Scientist: The target is a bacterial TIGR02594 family protein, with this sequence: MNSNSSKPASGIFHNAPWMDIARKEVGQKEIAGPEDNPRILSYHATTTLKATDDETPWCSSFVNWCLMQVGIKGTNSAAAKSWLHWGRPSGPVPGAVVVVCSSKRTDRSFSTSGAHVGFLIEETATDFRLLGGNQGNKVQESRFPKATWNLLGSRWPPYHQR

The starting design is a minibinder of 83 residues: SSEEVMEEAIEKAILILEGLGKEGWNKEEVKEKFRELLKENETVIEATNKAMEYLLSLGFSAKDLAKKESYFVDFFPKYYESQ

Modelled complex:
Amino acid sequence: MNSNSSKPASGIFHNAPWMDIARKEVGQKEIAGPEDNPRILSYHATTTLKATDDETPWCSSFVNWCLMQVGIKGTNSAAAKSWLHWGRPSGPVPGAVVVVCSSKRTDRSFSTSGAHVGFLIEETATDFRLLGGNQGNKVQESRFPKATWNLLGSRWPPYHQR
Amino acid sequence: SSEEVMEEAIEKAILILEGLGKEGWNKEEVKEKFRELLKENETVIEATNKAMEYLLSLGFSAKDLAKKESYFVDFFPKYYESQ
Repeated sequence: MNSNSSKPASGIFHNAPWMDIARKEVGQKEIAGPEDNPRILSYHATTTLKATDDETPWCSSFVNWCLMQVGIKGTNSAAAKSWLHWGRPSGPVPGAVVVVCSSKRTDRSFSTSGAHVGFLIEETATDFRLLGGNQGNKVQESRFPKATWNLLGSRWPPYHQR
Repeated sequence: SSEEVMEEAIEKAILILEGLGKEGWNKEEVKEKFRELLKENETVIEATNKAMEYLLSLGFSAKDLAKKESYFVDFFPKYYESQ
């Protein structure tokens, strides 16, 4: 290993124990066909709606589940935008819960299918890199280019140090 | 007025529910319940979560509601901001 970077993308986040929880879930994915991944259903179980299939959008469910594993109350909502009303405001720093929204509108109805929530790994000049659920139908790290994704908000759990 | 903002938010929520195509629910009863929930809860998250519980009790499916829950989270905050 010879990386000149001293900061690998998946490093430990001090003061953000939910990130260790989230990282251990990487690879959980939707199952094609009529069967559902029971792990994704357990993410849904942390929300009021308790959706029973793994194709129902689950990025917010995943964030709720990760926070619950370390004793932090989330929104209990399946809506990505619920996180805009949760916790305390913070800058987009590693470990924060960030809500992003596609700036490309492909649906002219009242659907808000462009909103997404995940945990910030890294912000660069051109991208937000998020660890989240329902990213490529699985839990993974994904890049969200600032050219097409707007940051709607960045939040930190109440009563926790940054 | 905050009453007008509340009624506008509720009307938008009702339109979303009508778009789901479920039969057998009473629009006036749902409106009154939403008024109650908005007035009785201090945060948009609490009000919205209770609204989702209420709609589930009326037989709306969780799958359909999950696709639309973000609209309620968008509509209801305007009432709280108007107070």

Where do they meet?

Colleague: Mostly on the target's loops. All structures and outcomes here come from computation, and none from experiment. On the binder's third helix, Val44 and Ile45 lie against target His85, with Ile45 also reaching Thr75 and Trp86. Binder Asn49 hydrogen bonds to the backbone of target Thr75, and binder Glu53 touches target Thr48. The binder's Met52, Leu56, Ala62 and Leu65 gather around target Leu49. Its fourth helix, from Glu69 to Pro77, runs past the target's Ser77 to His85 stretch and Phe110 to Thr112 loop.

Scientist: What does Asn49His do in the binder's third helix?

Colleague: Computed binding goes down sharply. Histidine touches and hydrogen bonds to target Thr48, but gives up asparagine's bond to the Thr75 backbone. The small amide probably fits that backbone in a way the ring cannot.

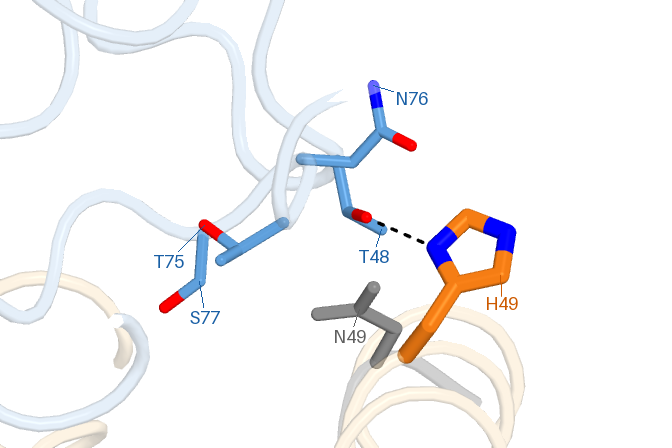
Binder mutation Asn49His, with the old side chain in gray, the new one in orange, and target Thr48, Thr75, Asn76 and Ser77 in blue. Each close-up shows one of several predicted models, with close polar atoms joined by dashes; a bond that most other predictions lack is treated as absent in the text.

Scientist: And Leu56Tyr, farther along that helix?

Colleague: It is expected to hurt. Leucine rests against target Leu49, whereas tyrosine only grazes it. Binder Lys67 gains contact with target Pro57, but that apparently cannot replace a snug fit between nonpolar side chains.

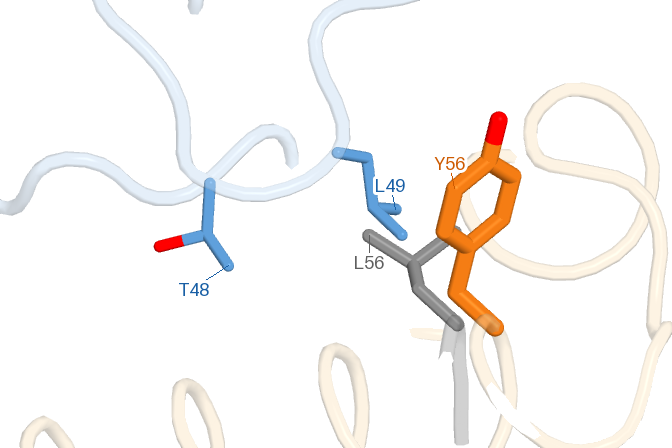
Binder mutation Leu56Tyr beside target Thr48 and Leu49.

Scientist: What about Ser70Leu with Tyr71Trp, in the fourth helix?

Colleague: By the model, this variant is less likely to bind than the start. Serine's hydrogen bond to target Thr112 disappears, as do tyrosine's to the backbone of Phe110 and Thr112. Leucine instead touches target Ser113, and tryptophan lies against Arg108 and Ser109. The lost polar contacts may matter, though neither mutation can be blamed separately.

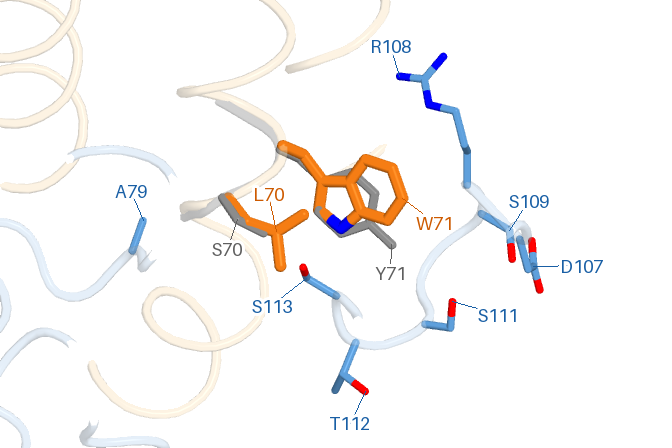
Binder mutations Ser70Leu and Tyr71Trp with target Ala79, Arg108, Ser109, Thr112 and Ser113.

Scientist: How does Leu65Trp fare, earlier in that helix?

Colleague: Predicted binding falls a long way. Tryptophan touches target Leu49 as leucine does, but its bulk seems to disturb the surroundings. Binder Asn49 and Met52 gain contact with target Thr48, while binder Glu69 loses its bond to the target's Ala78 backbone and binder Tyr71 leaves target Ser111.

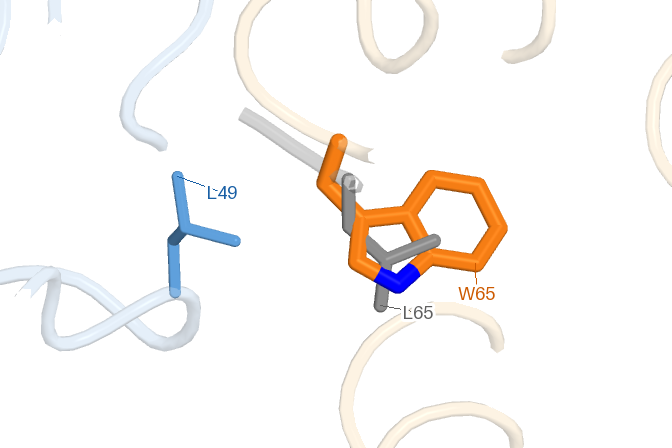
Binder mutation Leu65Trp next to target Leu49.

Scientist: Suppose the binder takes Tyr71Lys and Asp74Gly together.

Colleague: Computed binding goes down. Neither new residue keeps a lasting contact, so tyrosine's hold on the target's Phe110 loop vanishes along with aspartate's salt bridge to target Lys81. Losing that charge pair is a plausible cause, and glycine can also loosen a helix, but the effects are not separated here.

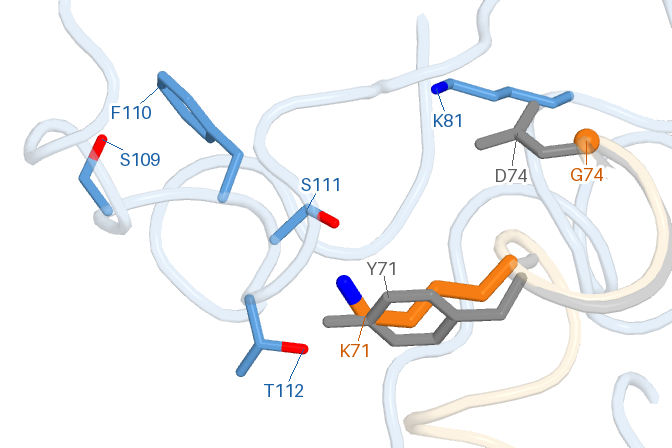
Binder mutations Tyr71Lys and Asp74Gly with target Lys81 and Ser109 through Thr112.

Scientist: What comes of pairing Leu65Val with Val73Asp?

Colleague: That pair is expected to hurt badly. The shorter valine still reaches target Leu49, and aspartate stays against target Lys81 while adding a hydrogen bond to the Ser82 backbone. However, binder Ala62 loses target Leu49, and binder Glu69 loses its bond to target Ala78. A looser nonpolar cluster or the cost of partly burying a charge could be responsible.

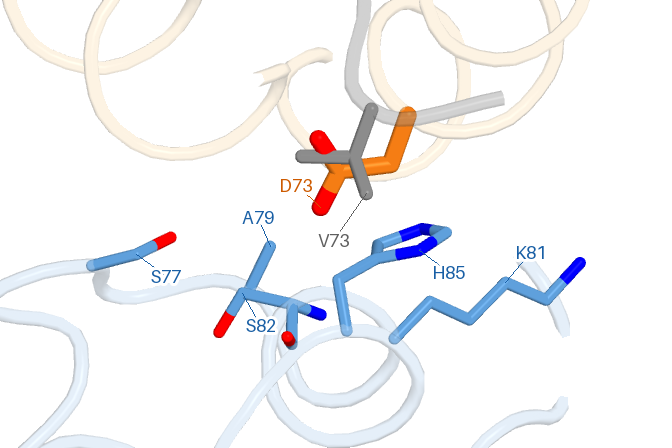
Binder mutation Val73Asp among target Ser77, Ala79, Lys81, Ser82 and His85.

Scientist: Back on the third helix, what does Glu53Tyr do?

Colleague: It leaves computed binding about level. Either side chain lies against target Thr48, which suggests that this contact does not need a negative charge. The binder keeps glutamate.

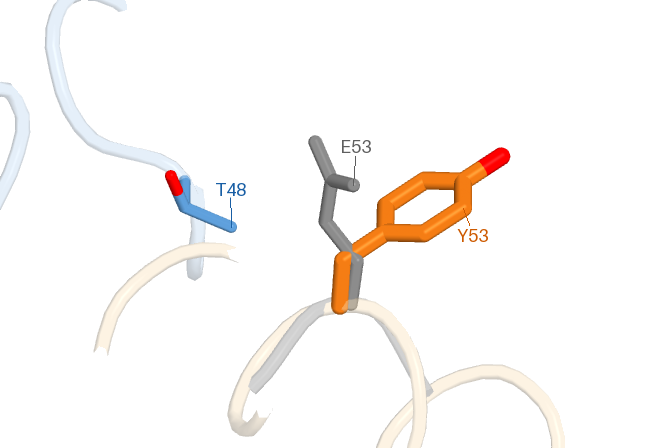
Binder mutation Glu53Tyr beside target Thr48.

Scientist: And Tyr71Ser by itself?

Colleague: The model finds it about as likely to bind as the start, which remains the best design so far. Serine keeps none of tyrosine's contacts with target Phe110, Ser111 and Thr112, but the backbone of binder Lys67 gains a hydrogen bond to target Thr112, perhaps compensating. Tyrosine thus looks dispensable, hinting that the earlier paired losses may owe something to binder positions 70 and 74.

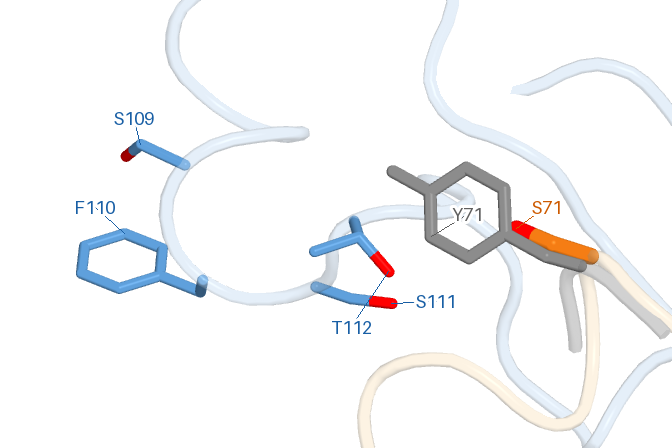
Binder mutation Tyr71Ser with target Ser109, Phe110, Ser111 and Thr112.

Scientist: What happens with Glu69Leu, in the fourth helix?

Colleague: Predicted binding drops. Glutamate hydrogen bonds to target Ser77 and the Ala78 backbone and touches Ala79. Leucine simply rests against those alanines, and its branched, nonpolar side chain may fit poorly so near the loop's backbone.

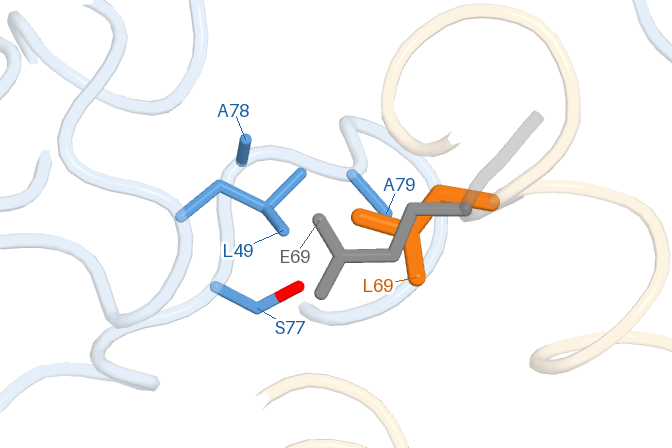
Binder mutation Glu69Leu with target Leu49, Ser77, Ala78 and Ala79.

Scientist: And Glu69Ala at the same position?

Colleague: Computed binding goes up, making this the best design so far. Alanine also gives up the hydrogen bonds, keeping only the contact with target Ala79. Elsewhere, binder Asn49, Ala62 and Lys67 gain contacts with target Thr48, Ala51 and Pro57, respectively. Since leucine removes the charge too, the likely advantage is small size, which may let the binder settle closer.

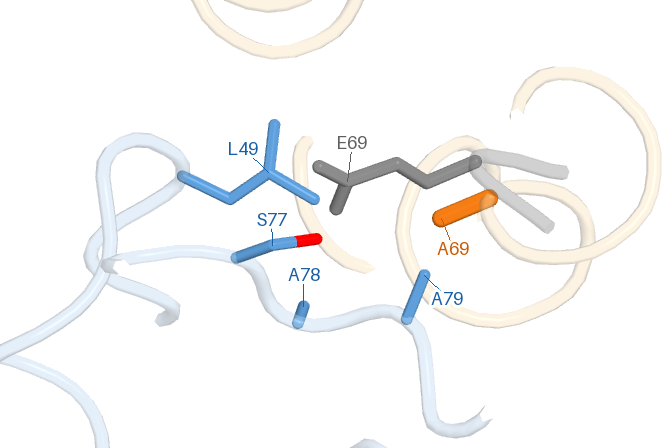
Binder mutation Glu69Ala with target Leu49, Ser77, Ala78 and Ala79.

Scientist: With Ala69 carried forward, what do Ser70Asp and Tyr71Phe do?

Colleague: They are expected to help, and both are kept. In the Ala69 design, binder Ser70 already hydrogen bonds to the backbone of target Ala80 and Lys81. Aspartate preserves that, adds a bond to target Ser113, and nestles against Ala79, Ala80, Lys81 and Ser113. Target Ala80 and Lys81 begin a helix, where free backbone NH groups tend to welcome a carboxylate. Phenylalanine loses tyrosine's bonds to the target's loop backbone but lies against Thr112 and Ser113. Aspartate is a tempting explanation, yet this result belongs to the pair.

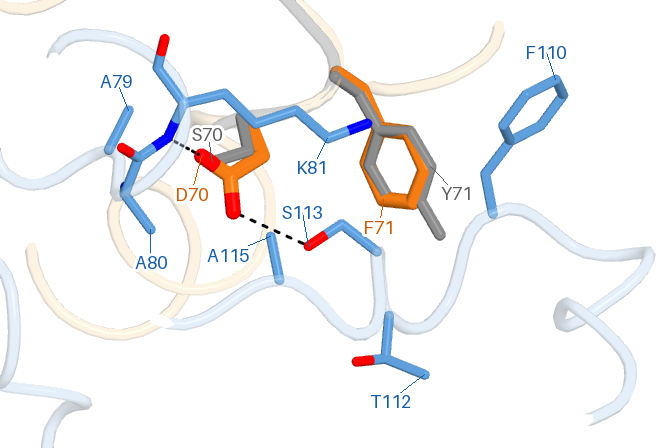
Binder mutations Ser70Asp and Tyr71Phe with target Ala79, Ala80, Lys81, Phe110, Thr112 and Ser113.

Scientist: What about Asn26Ser, in a binder loop?

Colleague: Computed binding hardly moves. Neither residue has a consistent contact with the target, so there is probably little to gain or lose. Asparagine stays.

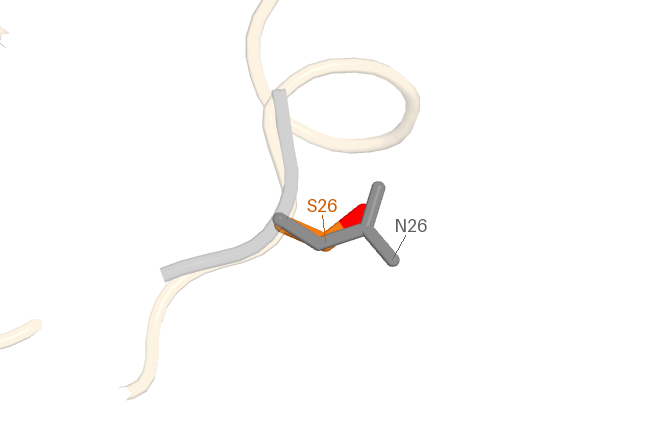
Binder mutation Asn26Ser, with no target residue near enough to draw.

Scientist: How does the binder respond to Asn49Tyr?

Colleague: It becomes far less likely to bind, by the model. Tyrosine lies against target Thr48 and Asn76 without bonding to the Thr75 backbone, and binder Met52 replaces Glu53 against target Thr48. As with histidine, a ring seems a poor substitute for a compact, well placed hydrogen bonding group.

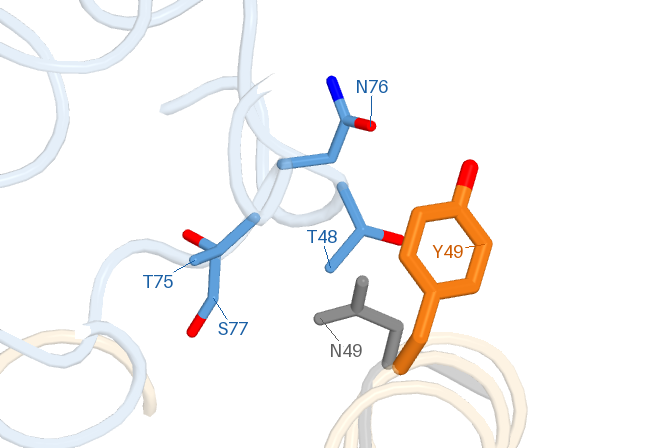
Binder mutation Asn49Tyr with target Thr48, Thr75, Asn76 and Ser77.

Scientist: What does Pro77Ala do in the fourth helix?

Colleague: It raises computed binding and joins the best design so far. Proline sits against target His85, which alanine only brushes, while binder Ile45 gains contact with target Ser82. Alanine restores a backbone NH and favors helices, so the benefit may come from helix shape, something the contacts alone cannot establish.

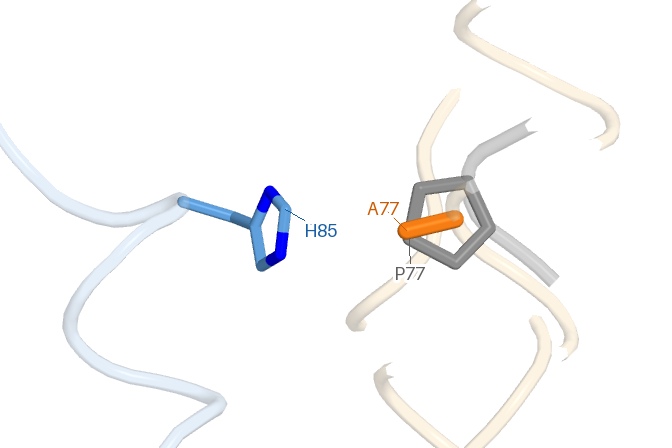
Binder mutation Pro77Ala beside target His85.

Scientist: On that design, what about Met6Arg in the first helix together with Phe71Tyr?

Colleague: No real change in binding is predicted, and neither is kept. Binder position 6 has no stable target contact with either residue. Phenylalanine now touches target Phe110, Thr112 and Ser113, and tyrosine trades the Phe110 contact for a hydrogen bond to the Thr112 backbone, possibly an even exchange.

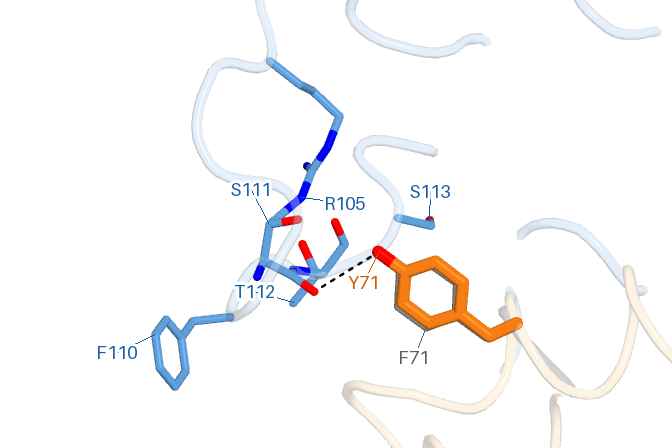
Binder mutation Phe71Tyr with target Arg105 and Phe110 through Ser113.

Scientist: And Val73Asn, in the fourth helix?

Colleague: It is expected neither to help nor to hurt, so valine stays. Valine touches target Lys81 and Ser82, whereas asparagine keeps Lys81 and hydrogen bonds to His85. Binder Ala69 gains target Ala78, and binder Ile45 loses target Ser82. These shifts appear to balance, so a neutral polar residue seems acceptable here.

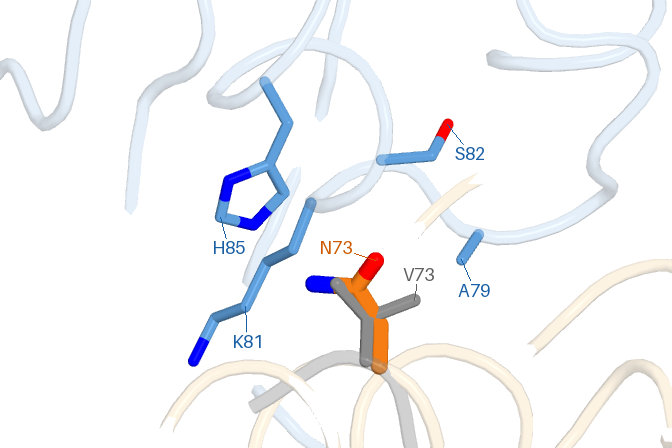
Binder mutation Val73Asn among target Ala79, Lys81, Ser82 and His85.

Scientist: What does Phe71Tyr do alone?

Colleague: Computed binding holds about steady, and phenylalanine stays. Tyrosine keeps the contacts with target Phe110, Thr112 and Ser113 and adds hydrogen bonds to the backbone of Thr112 and Ser113. Those may merely repay the cost of taking its hydroxyl out of water. This indifference points indirectly to binder Asp70 as the source of the earlier paired gain.

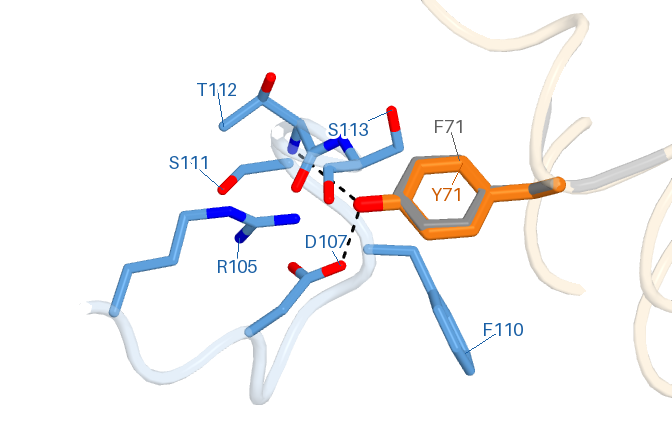
Binder mutation Phe71Tyr with target Arg105, Asp107 and Phe110 through Ser113.

Scientist: Which design is best overall?

Colleague: The one carrying Glu69Ala, Ser70Asp, Tyr71Phe and Pro77Ala. By the model it is far more likely to bind than the start, and its interface is predicted with confidence. Its sequence is: SSEEVMEEAIEKAILILEGLGKEGWNKEEVKEKFRELLKENETVIEATNKAMEYLLSLGFSAKDLAKKADFFVDFFAKYYESQ

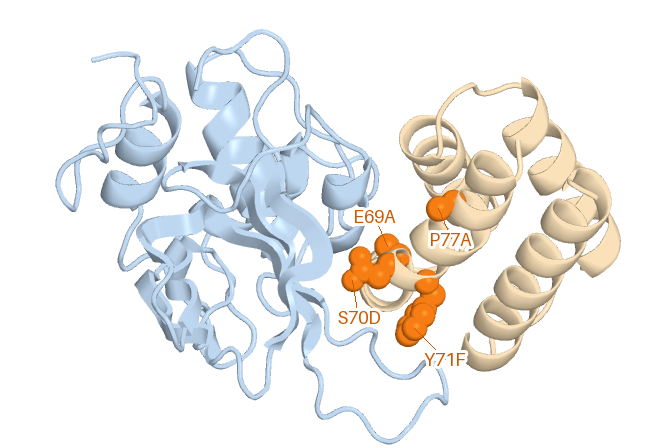
The whole final complex, with the target in pale blue, the binder in pale orange, and side chains that differ from the start as orange spheres.

Scientist: So what does this target want from a binder?

Colleague: The predictions favor asparagine at binder position 49, bonded to the target's Thr75 backbone, and a nonpolar cluster around target Leu49, with leucines at binder positions 56 and 65. Binder Val44 and Ile45 remain against the target's His85 region, though no variant tests them.

On the fourth helix, they favor a small alanine at 69 and alanine over proline at 77. They also favor aspartate at 70, facing the backbone of target Ala80 and Lys81, and aspartate at 74, paired with that lysine's charge, although the evidence for each comes from double mutations. Binder positions 53, 71 and 73 allow some variety, and extra hydrogen bonds there bring no predicted gain.

They argue against rings at binder positions 49, 56 and 65 and leucine at 69. They also disfavor Ser70Leu with Tyr71Trp, Tyr71Lys with Asp74Gly, and especially Leu65Val with Val73Asp. Overall, the predictions favor side chains sized to sit close against the target's loops, with short polar groups meeting its backbone at Thr75, Ala80 and Lys81.